The target is an anti-sigma factor antagonist from Streptomyces.

Target sequence: MAVAGGIDYDTCDTLQQTLEITDPSLPRVVVDMRQVTFMDSSGINVLLAAYRAHRGAGGWLRLAGTTGAALRALQIVGLDTVIDCHETVDQALRA

Starting antibody Fv, with VH and VL each numbered sequentially: VH: QVQLVQSGAEVKKPGSSVKVSCKASGGTLRHYPVSWVRQAPGQGLEYLGWIFVLADFAKYNEKFKGRVTITADKSTSTAYMELSSLRSEDTAVYYCARHQLPSPRHESFYYWGQGTMVTVSS VL: DVVMTQSPLSLPVTLGQPASISCRSSQSLVDSDGDTYLYWFQQRPGQSPRRLIYKVSNRDSGVPDRFSGSGSGTDFTLKISRVEAEDVGVYYCMQQFKFPQTFGQGTKLEIK

The predicted pose of the binder on its target:
């Protein structure tokens, strides 16, 4: 799943709905972060909630291509080591 | 306009636990990290950890690992901090704090609760 | 952890005189975009902390303009141009560059 622009208070509800588990037999998602330009605490909250929900359902949520301000936001709160981050979508799918 | 109202003062014996509540009024905690900070009498401020309320995911200062648990109830806009195995040096005022806005800028600790005095004495 | 060191720890000042509080971090607080995550708080006697300054030099709404912040990298300063009686309290710097967030030891400002 690809995301672009800011992940923040104004956009986080849409992202939350998009990341809802639609197939409980396959709760697995790669979030393509390559075009994400910034992220605030609302965006982090939604990603963490989705990460927990997928893990709790026996699946996973992984990030691909997180760089720049978005990566910095995760690092400031210490979450870049909690959510699996990969350079490419293919790497995240095969992890 | 947001107010954080904390539970009342507590007196505890060594070895027991305390759970402090922090309820938002005039706003919500759902989209904001809630942080907990303490201050021993005559001492400075010490950070305990935070919770992302929507995610129900907390991260702790390693100094308190194993003794502090931070939780939240998003339906009541209330965060909780529980400290176990209390010692006399845990006597402090405990504060909750929240960011001002979930904006593109990370603006920390604008709204503070009134503080909860926890006294640990034998 | 990032260590925040304040000086002085005690600051007696005559009314109407300037005051200056130094804060030093054990590492740079500047991110790749040039933002600096250094904050100042005031705690009046018997009260909760109040944020004064965010990101080095930005005053919060309602903070008098006699308060100013400056600095870069690892060295930061809070200045009060003319100390008033209501300024009595303890002042803390804080970093939000790296988890866990950490505070300076505090500077107690008193009127002589």
């Amino acid at each position: 799943m690809a995301v672009a622009g800011g992940i923040d208070y104004d956009t986080c509800d849409t992202l939350q709905q998009t990341l809802e588990i639609t197939d409980p037999s396959l709760p697995r998602v790669v979030v393509d972060m390559r075009q994400v330009t910034f992220m605030d605490s609302s965006g982090i909250n939604v990603l963490l909630a989705a990460y927990r929900a997928h893990r709790g359902a026996g699946g996973w949520l992984r990030l691909a291509g997180t760089t720049g301000a978005a990566l910095r936001a995760l690092q400031i709160v210490g979450l870049d080591t909690v959510i699996d981050c990969h350079e490419t979508v293919d790497q995240a799918l095969r992890a | 306009q947001v107010q954080l109202v904390q539970s009342g003062a507590e007196v505890k014996k060594p070895g027991s636990s305390v759970k402090v509540s922090c309820k938002a009024s005039g706003g919500t905690l759902r989209h904001y990290p809630v942080s907990w900070v303490r201050q021993a009498p005559g001492q400075g401020l010490e950070y305990l950890g935070w919770i992302f309320v929507l995610a129900d995911f907390a991260k702790y200062n390693e100094k308190f690992k194993g003794r502090v648990t931070i939780t939240a109830d998003k339906s009541t806009s209330t965060a909780y901090m529980e400290l176990s195995s209390l010692r006399s040096e845990d006597t402090a005022v405990y504060y909750c704090a929240r960011h001002q806005l979930p904006s593109p800028r990370h603006e920390s600790f604008y709204y503070w609760g009134q503080g909860t005095m926890v006294t640990v004495s034998s | 952890d990032v260590v925040m060191t304040q000086s002085p720890l005690s600051l007696p000042v005559t009314l109407g005189q300037p005051a200056s509080i130094s804060c030093r971090s054990s590492q740079s607080l500047v991110d790749s975009d040039g933002d600096t995550y250094l904050y100042w708080f005031q705690q009046r006697p018997g009260q909760s902390p109040r944020r004064l300054i965010y990101k080095v030099s930005n005053r919060d709404s309602g903070v008098p303009d006699r308060f100013s912040g400056s600095g870069s990298g690892t060295d930061f300063t809070l200045k009060i141009s003319r100390v008033e009686a209501e300024d009595v309290g303890v002042y803390y710097c804080m970093q939000q560059f790296k988890f866990p967030q950490t505070f300076g030891q505090g500077t107690k400002l008193e009127i002589k």

All structures and binding effects described here are computed predictions that only experiments could confirm.

In the first design, three VH replacements, H to F at position 99, S to T at position 103 and H to K at position 106, are predicted to favor complex formation. All lie in CDR-H3. VH S103 only grazes target D40, whereas threonine, with its extra methyl group, rests against target F38 and D40. VH position 99 stays at the fringe of target S41, and VH K106 has no lasting partner. Nearby, VH Q100 gains hydrogen bonds to target S41. A better seated loop may explain the gain, and this design becomes the current lead.

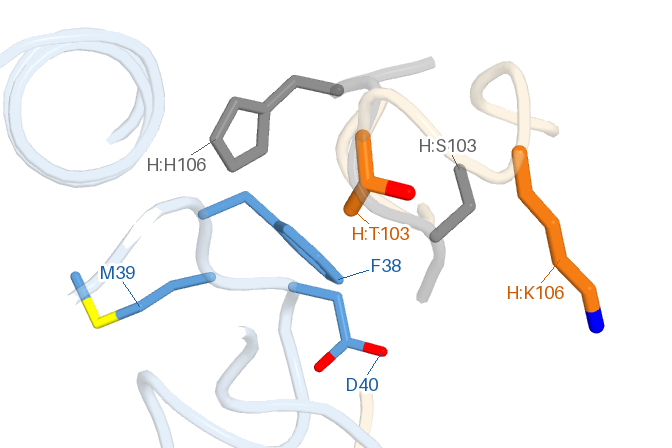
VH S to T at position 103 and H to K at position 106 near target F38, M39 and D40, with the old binder overlaid on the new pose, old side chains gray, new ones orange and target residues blue. Dashes in these pictures mark polar contacts in a single prediction; only those that persist from model to model count as bonds in the text.

For Y to T at position 37 and F to R at position 99, both in VL, the predicted change in binding is a decrease. In CDR-L1, VL Y37 lies against target R72 and I76, but threonine scarcely reaches I76. In CDR-L3, VL R99 gives up packing on target V77 for a salt bridge to target D80 and a hydrogen bond to the backbone of target Q75. The new polar contacts apparently do not repay the lost aromatic packing.

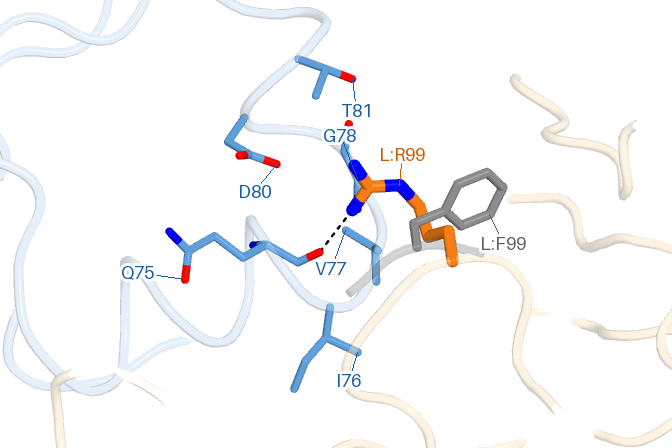
VL F to R at position 99, with target Q75, V77, G78 and D80.

Carrying F to V at position 97 and Q to F at position 101 in VL, the antibody is expected to bind much more weakly than the current lead. VL V97 loses both the packing and the backbone hydrogen bond that phenylalanine makes with target R72. VL F101 touches target I76 but cannot hydrogen-bond to its backbone as glutamine does, which may leave a polar group covered and unpaired.

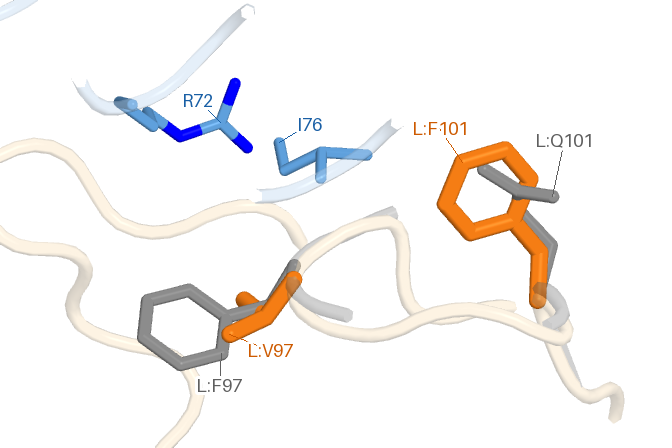
VL F to V at position 97 and Q to F at position 101 beside target R72 and I76, with the old binder overlaid on the new pose.

With F to S at position 57 of VH and Q to I at position 101 of VL, modelled affinity is lower than that of the current lead. VH F57, in CDR-H2, spans target L48, R52 and V82, while serine reaches only L48. VL I101 loses the hydrogen bond to target I76. Either loss could account for the decline.

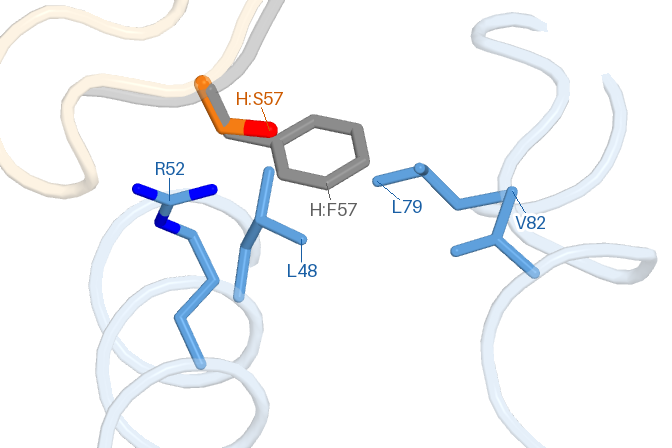
VH F to S at position 57, with target L48, R52, L79 and V82.

In VH, P to Y at position 33 together with V to L at position 53 boosts predicted binding. VH P33, in CDR-H1, sits against target S41, whereas tyrosine reaches target V77, plausibly covering more of that hydrophobic side chain. VH position 53 only brushes target N45 before and after. The backbone of VH Y32 gains a hydrogen bond to target N45, although VH Q100 loses its bonds to target S41. Both replacements pass into the current lead.

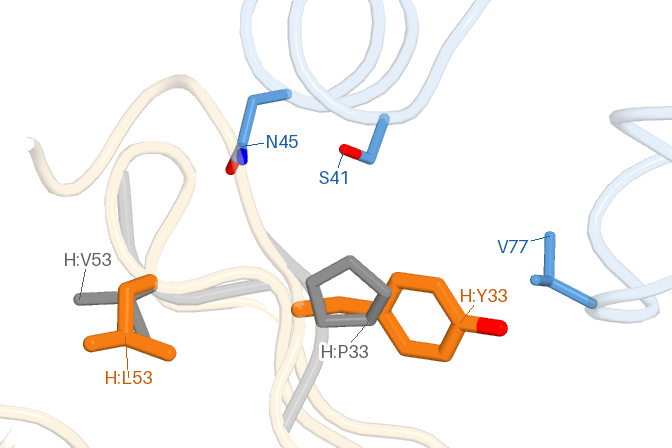
VH P to Y at position 33 and V to L at position 53, with target S41, N45 and V77.

The design with R to S at position 30 of VH and F to G at position 97 of VL is predicted to bind about as strongly as the current lead. VH R30 hardly meets target N45, but serine hydrogen-bonds to it through the backbone, and VH Q100 re-engages target D40 and S41. VL G97 loses its hold on target R72. Gains and losses may cancel, and neither replacement is kept.

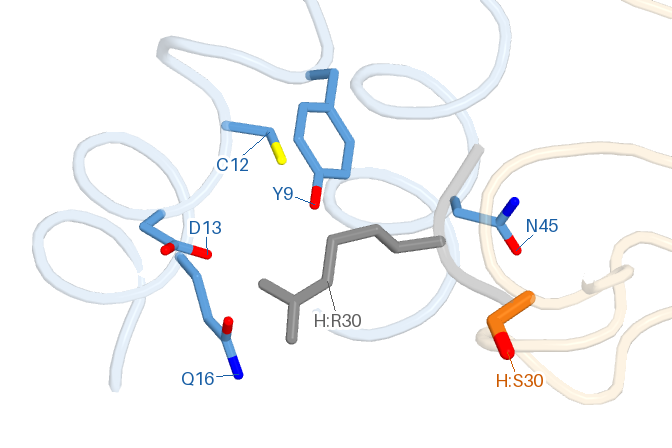
VH R to S at position 30, with target Y9, C12, D13, Q16 and N45.

Together, R to H at position 30, Y to I at position 33 and P to V at position 104, all in VH, are expected to disfavor complex formation. VH H30 remains marginal to target N45, and VH V104 contacts target F38 as proline does. The clearest difference is that VH I33 meets target S41 instead of V77. This suggests that reaching V77 is useful, though the loss of proline's rigidity could also matter.

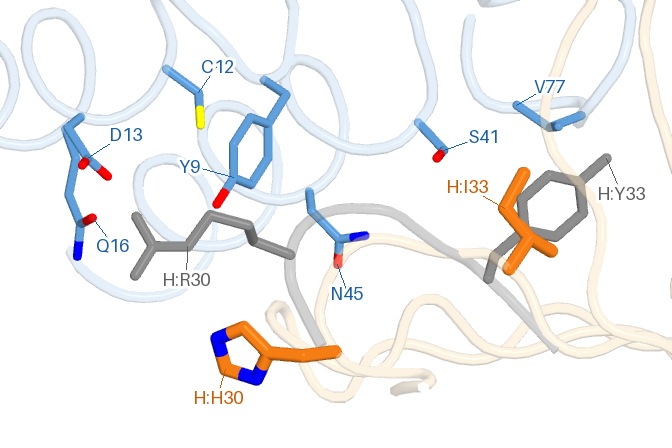
VH Y to I at position 33 and R to H at position 30, with target residues including Y9, S41, N45 and V77.

For R to Q at position 30 of VH and Y to W at position 37 of VL, the computed change in binding is an increase. VH Q30 turns a glancing contact with target N45 into a backbone hydrogen bond, and VH Q100 bonds to target D40 and S41. VL W37 keeps tyrosine's partners, target R72 and I76, and its larger ring may cover them more fully. The contributions cannot be separated, and both replacements join the current lead.

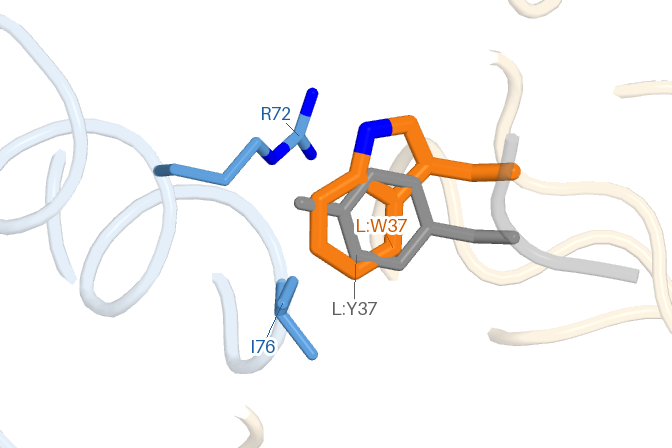
VL Y to W at position 37, with target R72 and I76.

Carrying Y to R at position 33 and L to D at position 53 in VH, the antibody is predicted to be a far weaker binder than the current lead. VH R33 still lies against target V77, and VH D53 gains a hydrogen bond to target N45. However, VH Q30 loses its own bond to that asparagine, and VH H31 leaves target Y9. A likely cost is stripping water from the new charges, especially beside a valine.

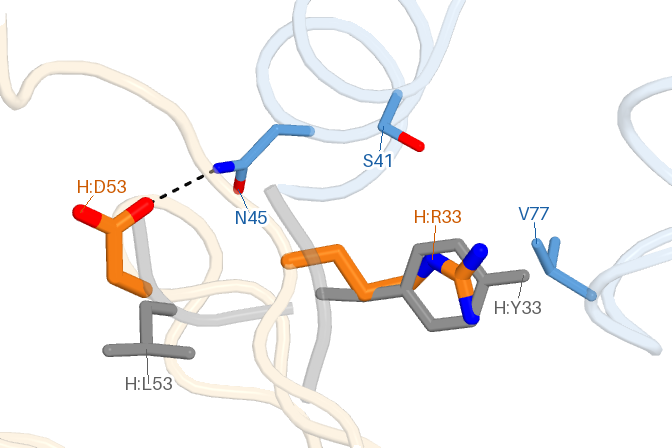
VH Y to R at position 33 and L to D at position 53, with target S41, N45 and V77.

With H to L at position 31 and R to W at position 105 of VH, plus F to M at position 99 of VL, modelled affinity is much lower. VH L31 preserves histidine's contacts and adds target C12, but VH W105 largely withdraws from target F38, and VL M99 keeps target V77 while losing G78. The salt bridge from VH D56 to target R52 also disappears, as does the bond from VH W50 to the backbone of target V77. The damage seems spread across the interface.

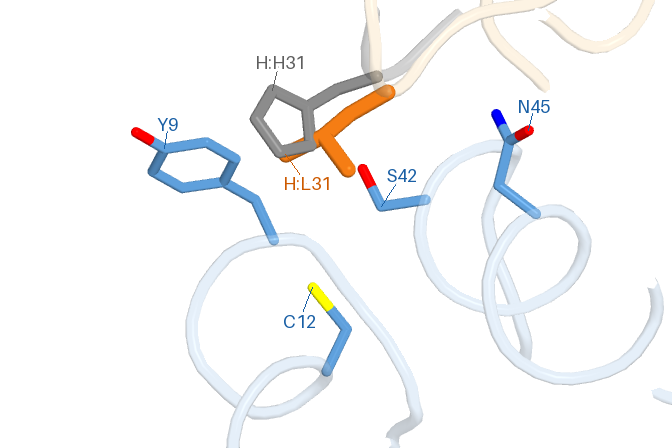
VH H to L at position 31, with target Y9, C12, S42 and N45.

In this antibody, L to P at position 53 of VH with Q to I at position 101 of VL reduces predicted binding. Proline, like leucine, only skims target N45, although it may constrain CDR-H2. VL I101 again lacks the hydrogen bond to the backbone of target I76, and VH P102 also loses contact with that residue.

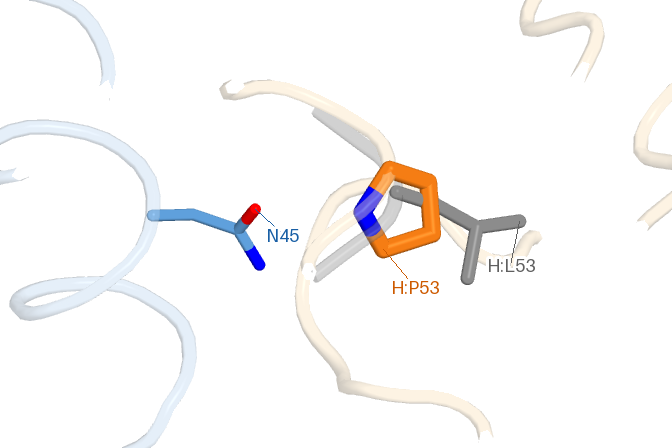
VH L to P at position 53, with target N45.

The design with Y to N at position 32 and F to T at position 52 of VH, plus Q to M at position 101 of VL, is expected to bind far less strongly. VH F52 nestles among target S41, I44, N45, L48 and V77, and threonine retains only N45, probably leaving a hydrophobic hollow unfilled. The backbones at VH positions 32, 54 and 55 lose their hydrogen bonds to target N45, and VL M101 loses the bond to target I76.

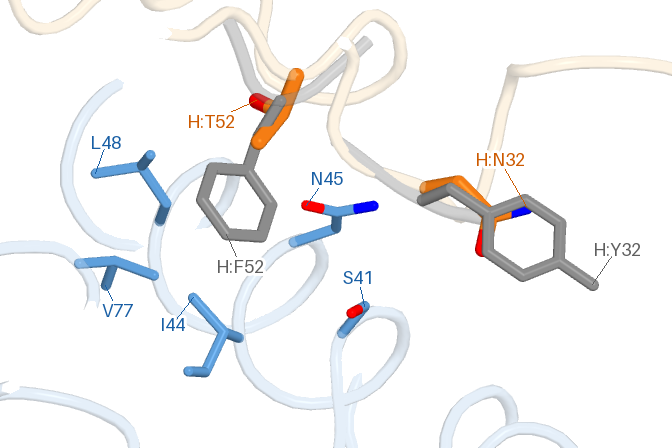
VH F to T at position 52 and Y to N at position 32, with target S41, I44, N45, L48 and V77.

In VH, F to G at position 52, L to M at position 54 and A to T at position 55 are predicted to disfavor complex formation strongly. Glycine keeps none of the ring's contacts. VH M54 and T55 still touch target N45, but their backbones no longer bond to it. Both designs that remove VH F52 thus suffer large declines, suggesting that it anchors CDR-H2, although neither changes it alone.

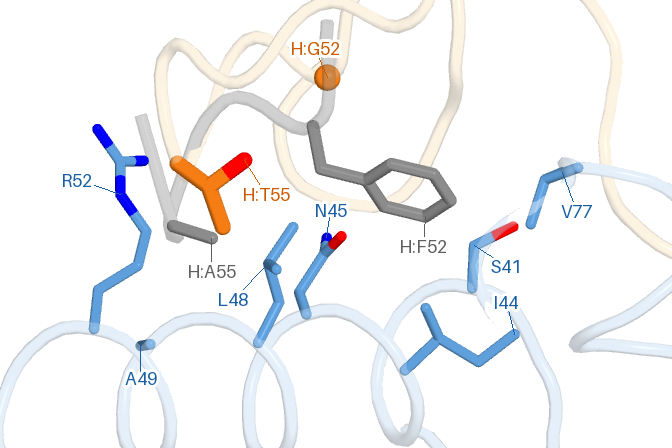
VH A to T at position 55 and F to G at position 52, with target residues including I44, N45, L48, R52 and V77.

For L to F at position 54 and T to Q at position 103, both in VH, the predicted change in binding is a decrease. VH F54 keeps leucine's hold on target N45 and extends to target V46 and A49. Meanwhile VH Q103 keeps target D40 but loses F38, and VH Q100 loses hydrogen bonds to target D40 and the S41 backbone. Extra packing in one loop seemingly fails to offset a disturbance in another.

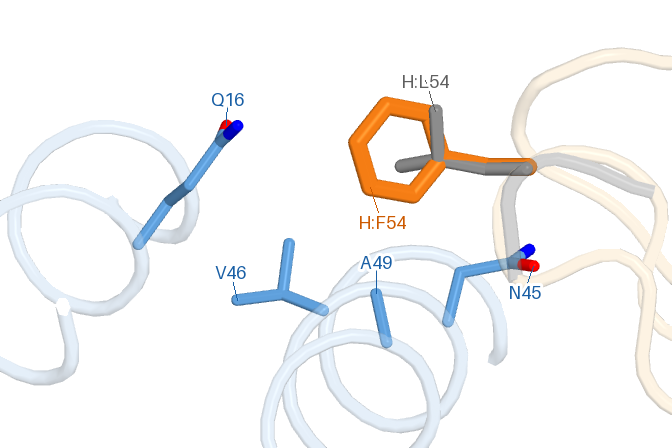
VH L to F at position 54, with target Q16, N45, V46 and A49.

Carrying L to P at position 53 of VH and F to L at position 97 of VL, the antibody is modelled as a weaker binder than the current lead. VH P53 remains peripheral to target N45, while VL L97 loses the packing and backbone bond to target R72. Since glycine at VL position 97 is tolerated in an earlier design, that loss may not be the whole explanation, and the proline may share the cost.

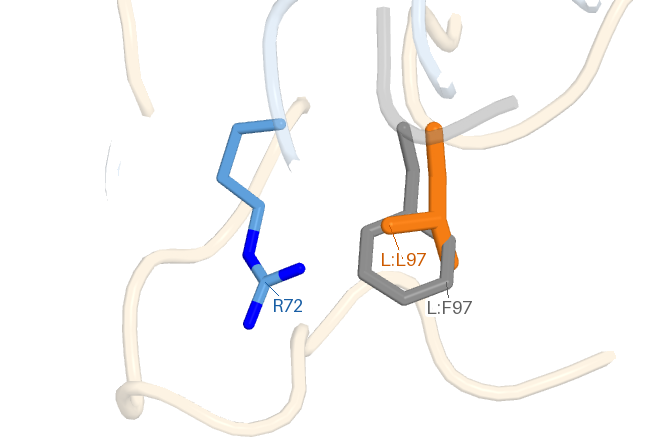
VL F to L at position 97, with target R72.

With F to Y at position 57 and P to I at position 104 in VH, computed affinity is lower than that of the current lead. VH Y57 retains target L48, R52 and V82 but loses Y51, and VH I104 retains target F38 but loses A69. VH Q100 also slips from target D40. The added hydroxyl may suit this largely nonpolar patch poorly, or proline may help to shape CDR-H3.

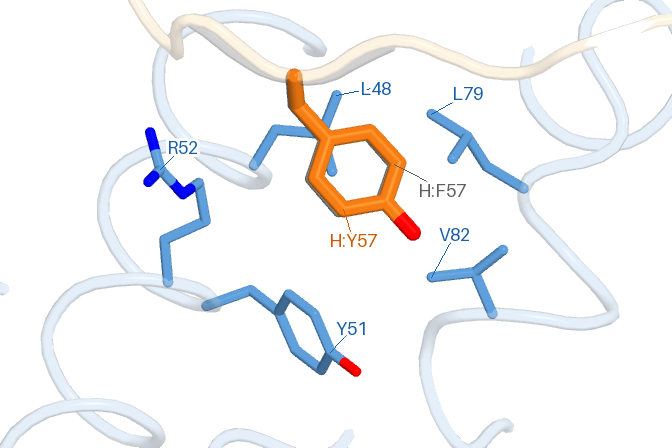
VH F to Y at position 57, with target L48, Y51, R52, L79 and V82.

In this antibody, Q to T at position 100 of VH with W to Y at position 37 of VL reduces predicted binding. VH Q100 hydrogen-bonds to target D40 and S41, whereas the shorter threonine makes no persistent contact. VL Y37 still meets target R72 and I76. The lost polar contacts are the more visible cause, but the smaller ring may contribute.

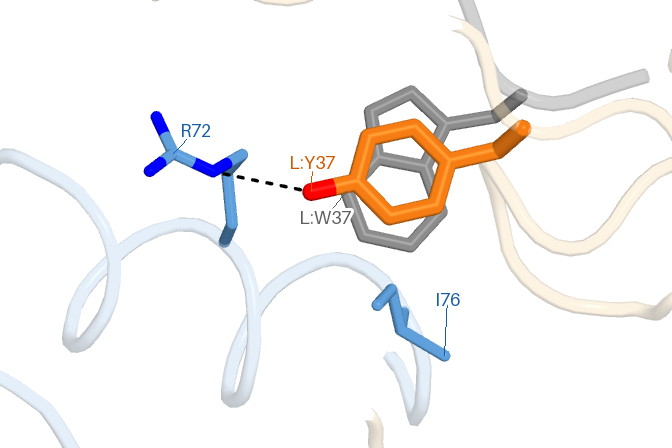
VL W to Y at position 37, with target R72 and I76.

The best design overall is therefore the eighth, which is predicted to bind far better than the starting antibody and has a confidently modelled interface. Its accumulated replacements give VH Q30, Y33, L53, F99, T103 and K106, and VL W37.

Final sequence: VH: QVQLVQSGAEVKKPGSSVKVSCKASGGTLQHYYVSWVRQAPGQGLEYLGWIFLLADFAKYNEKFKGRVTITADKSTSTAYMELSSLRSEDTAVYYCARFQLPTPRKESFYYWGQGTMVTVSS VL: DVVMTQSPLSLPVTLGQPASISCRSSQSLVDSDGDTWLYWFQQRPGQSPRRLIYKVSNRDSGVPDRFSGSGSGTDFTLKISRVEAEDVGVYYCMQQFKFPQTFGQGTKLEIK

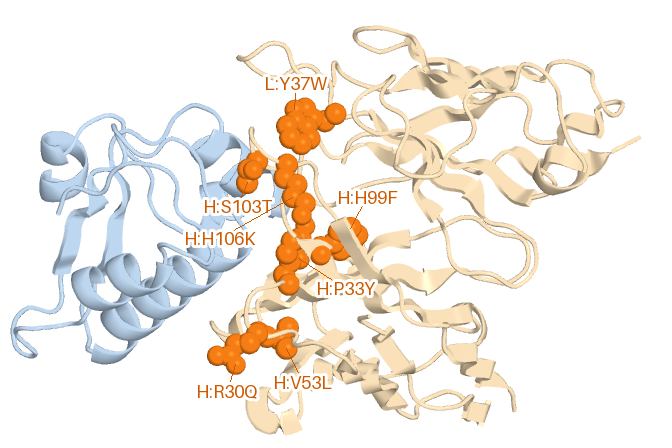
The whole final complex, with the target pale blue, the binder pale orange and side chains that differ from the start as orange spheres.

Against this target, the predictions favor aromatic side chains on the exposed helices. VH F52 sits among target I44, L48 and V77, and VH F57 covers target L48, Y51, R52 and V82. VH Y33, VH W50 and VL F99 surround target V77, while VL W37 and F97 meet target R72.

They also favor well-placed polar groups around this packing. Glutamine at VH position 100 reaches target D40 and S41, glutamine at VL position 101 bonds to the backbone of target I76, and VH D56 pairs with target R52. The backbones at VH positions 30, 32, 54 and 55 hold target N45, and the compact VH T103 and P104 rest on target F38.

Because the replacements come in groups, individual cautions remain inferences. The predictions argue against shrinking the rings at VH positions 52 and 57 or VL position 37, making VL position 101 nonpolar, shortening VH Q100, replacing VH P104, placing charges at VH positions 33 and 53, or putting proline at VH position 53. They favor additions that preserve the aromatic core and the backbone bonds to target N45.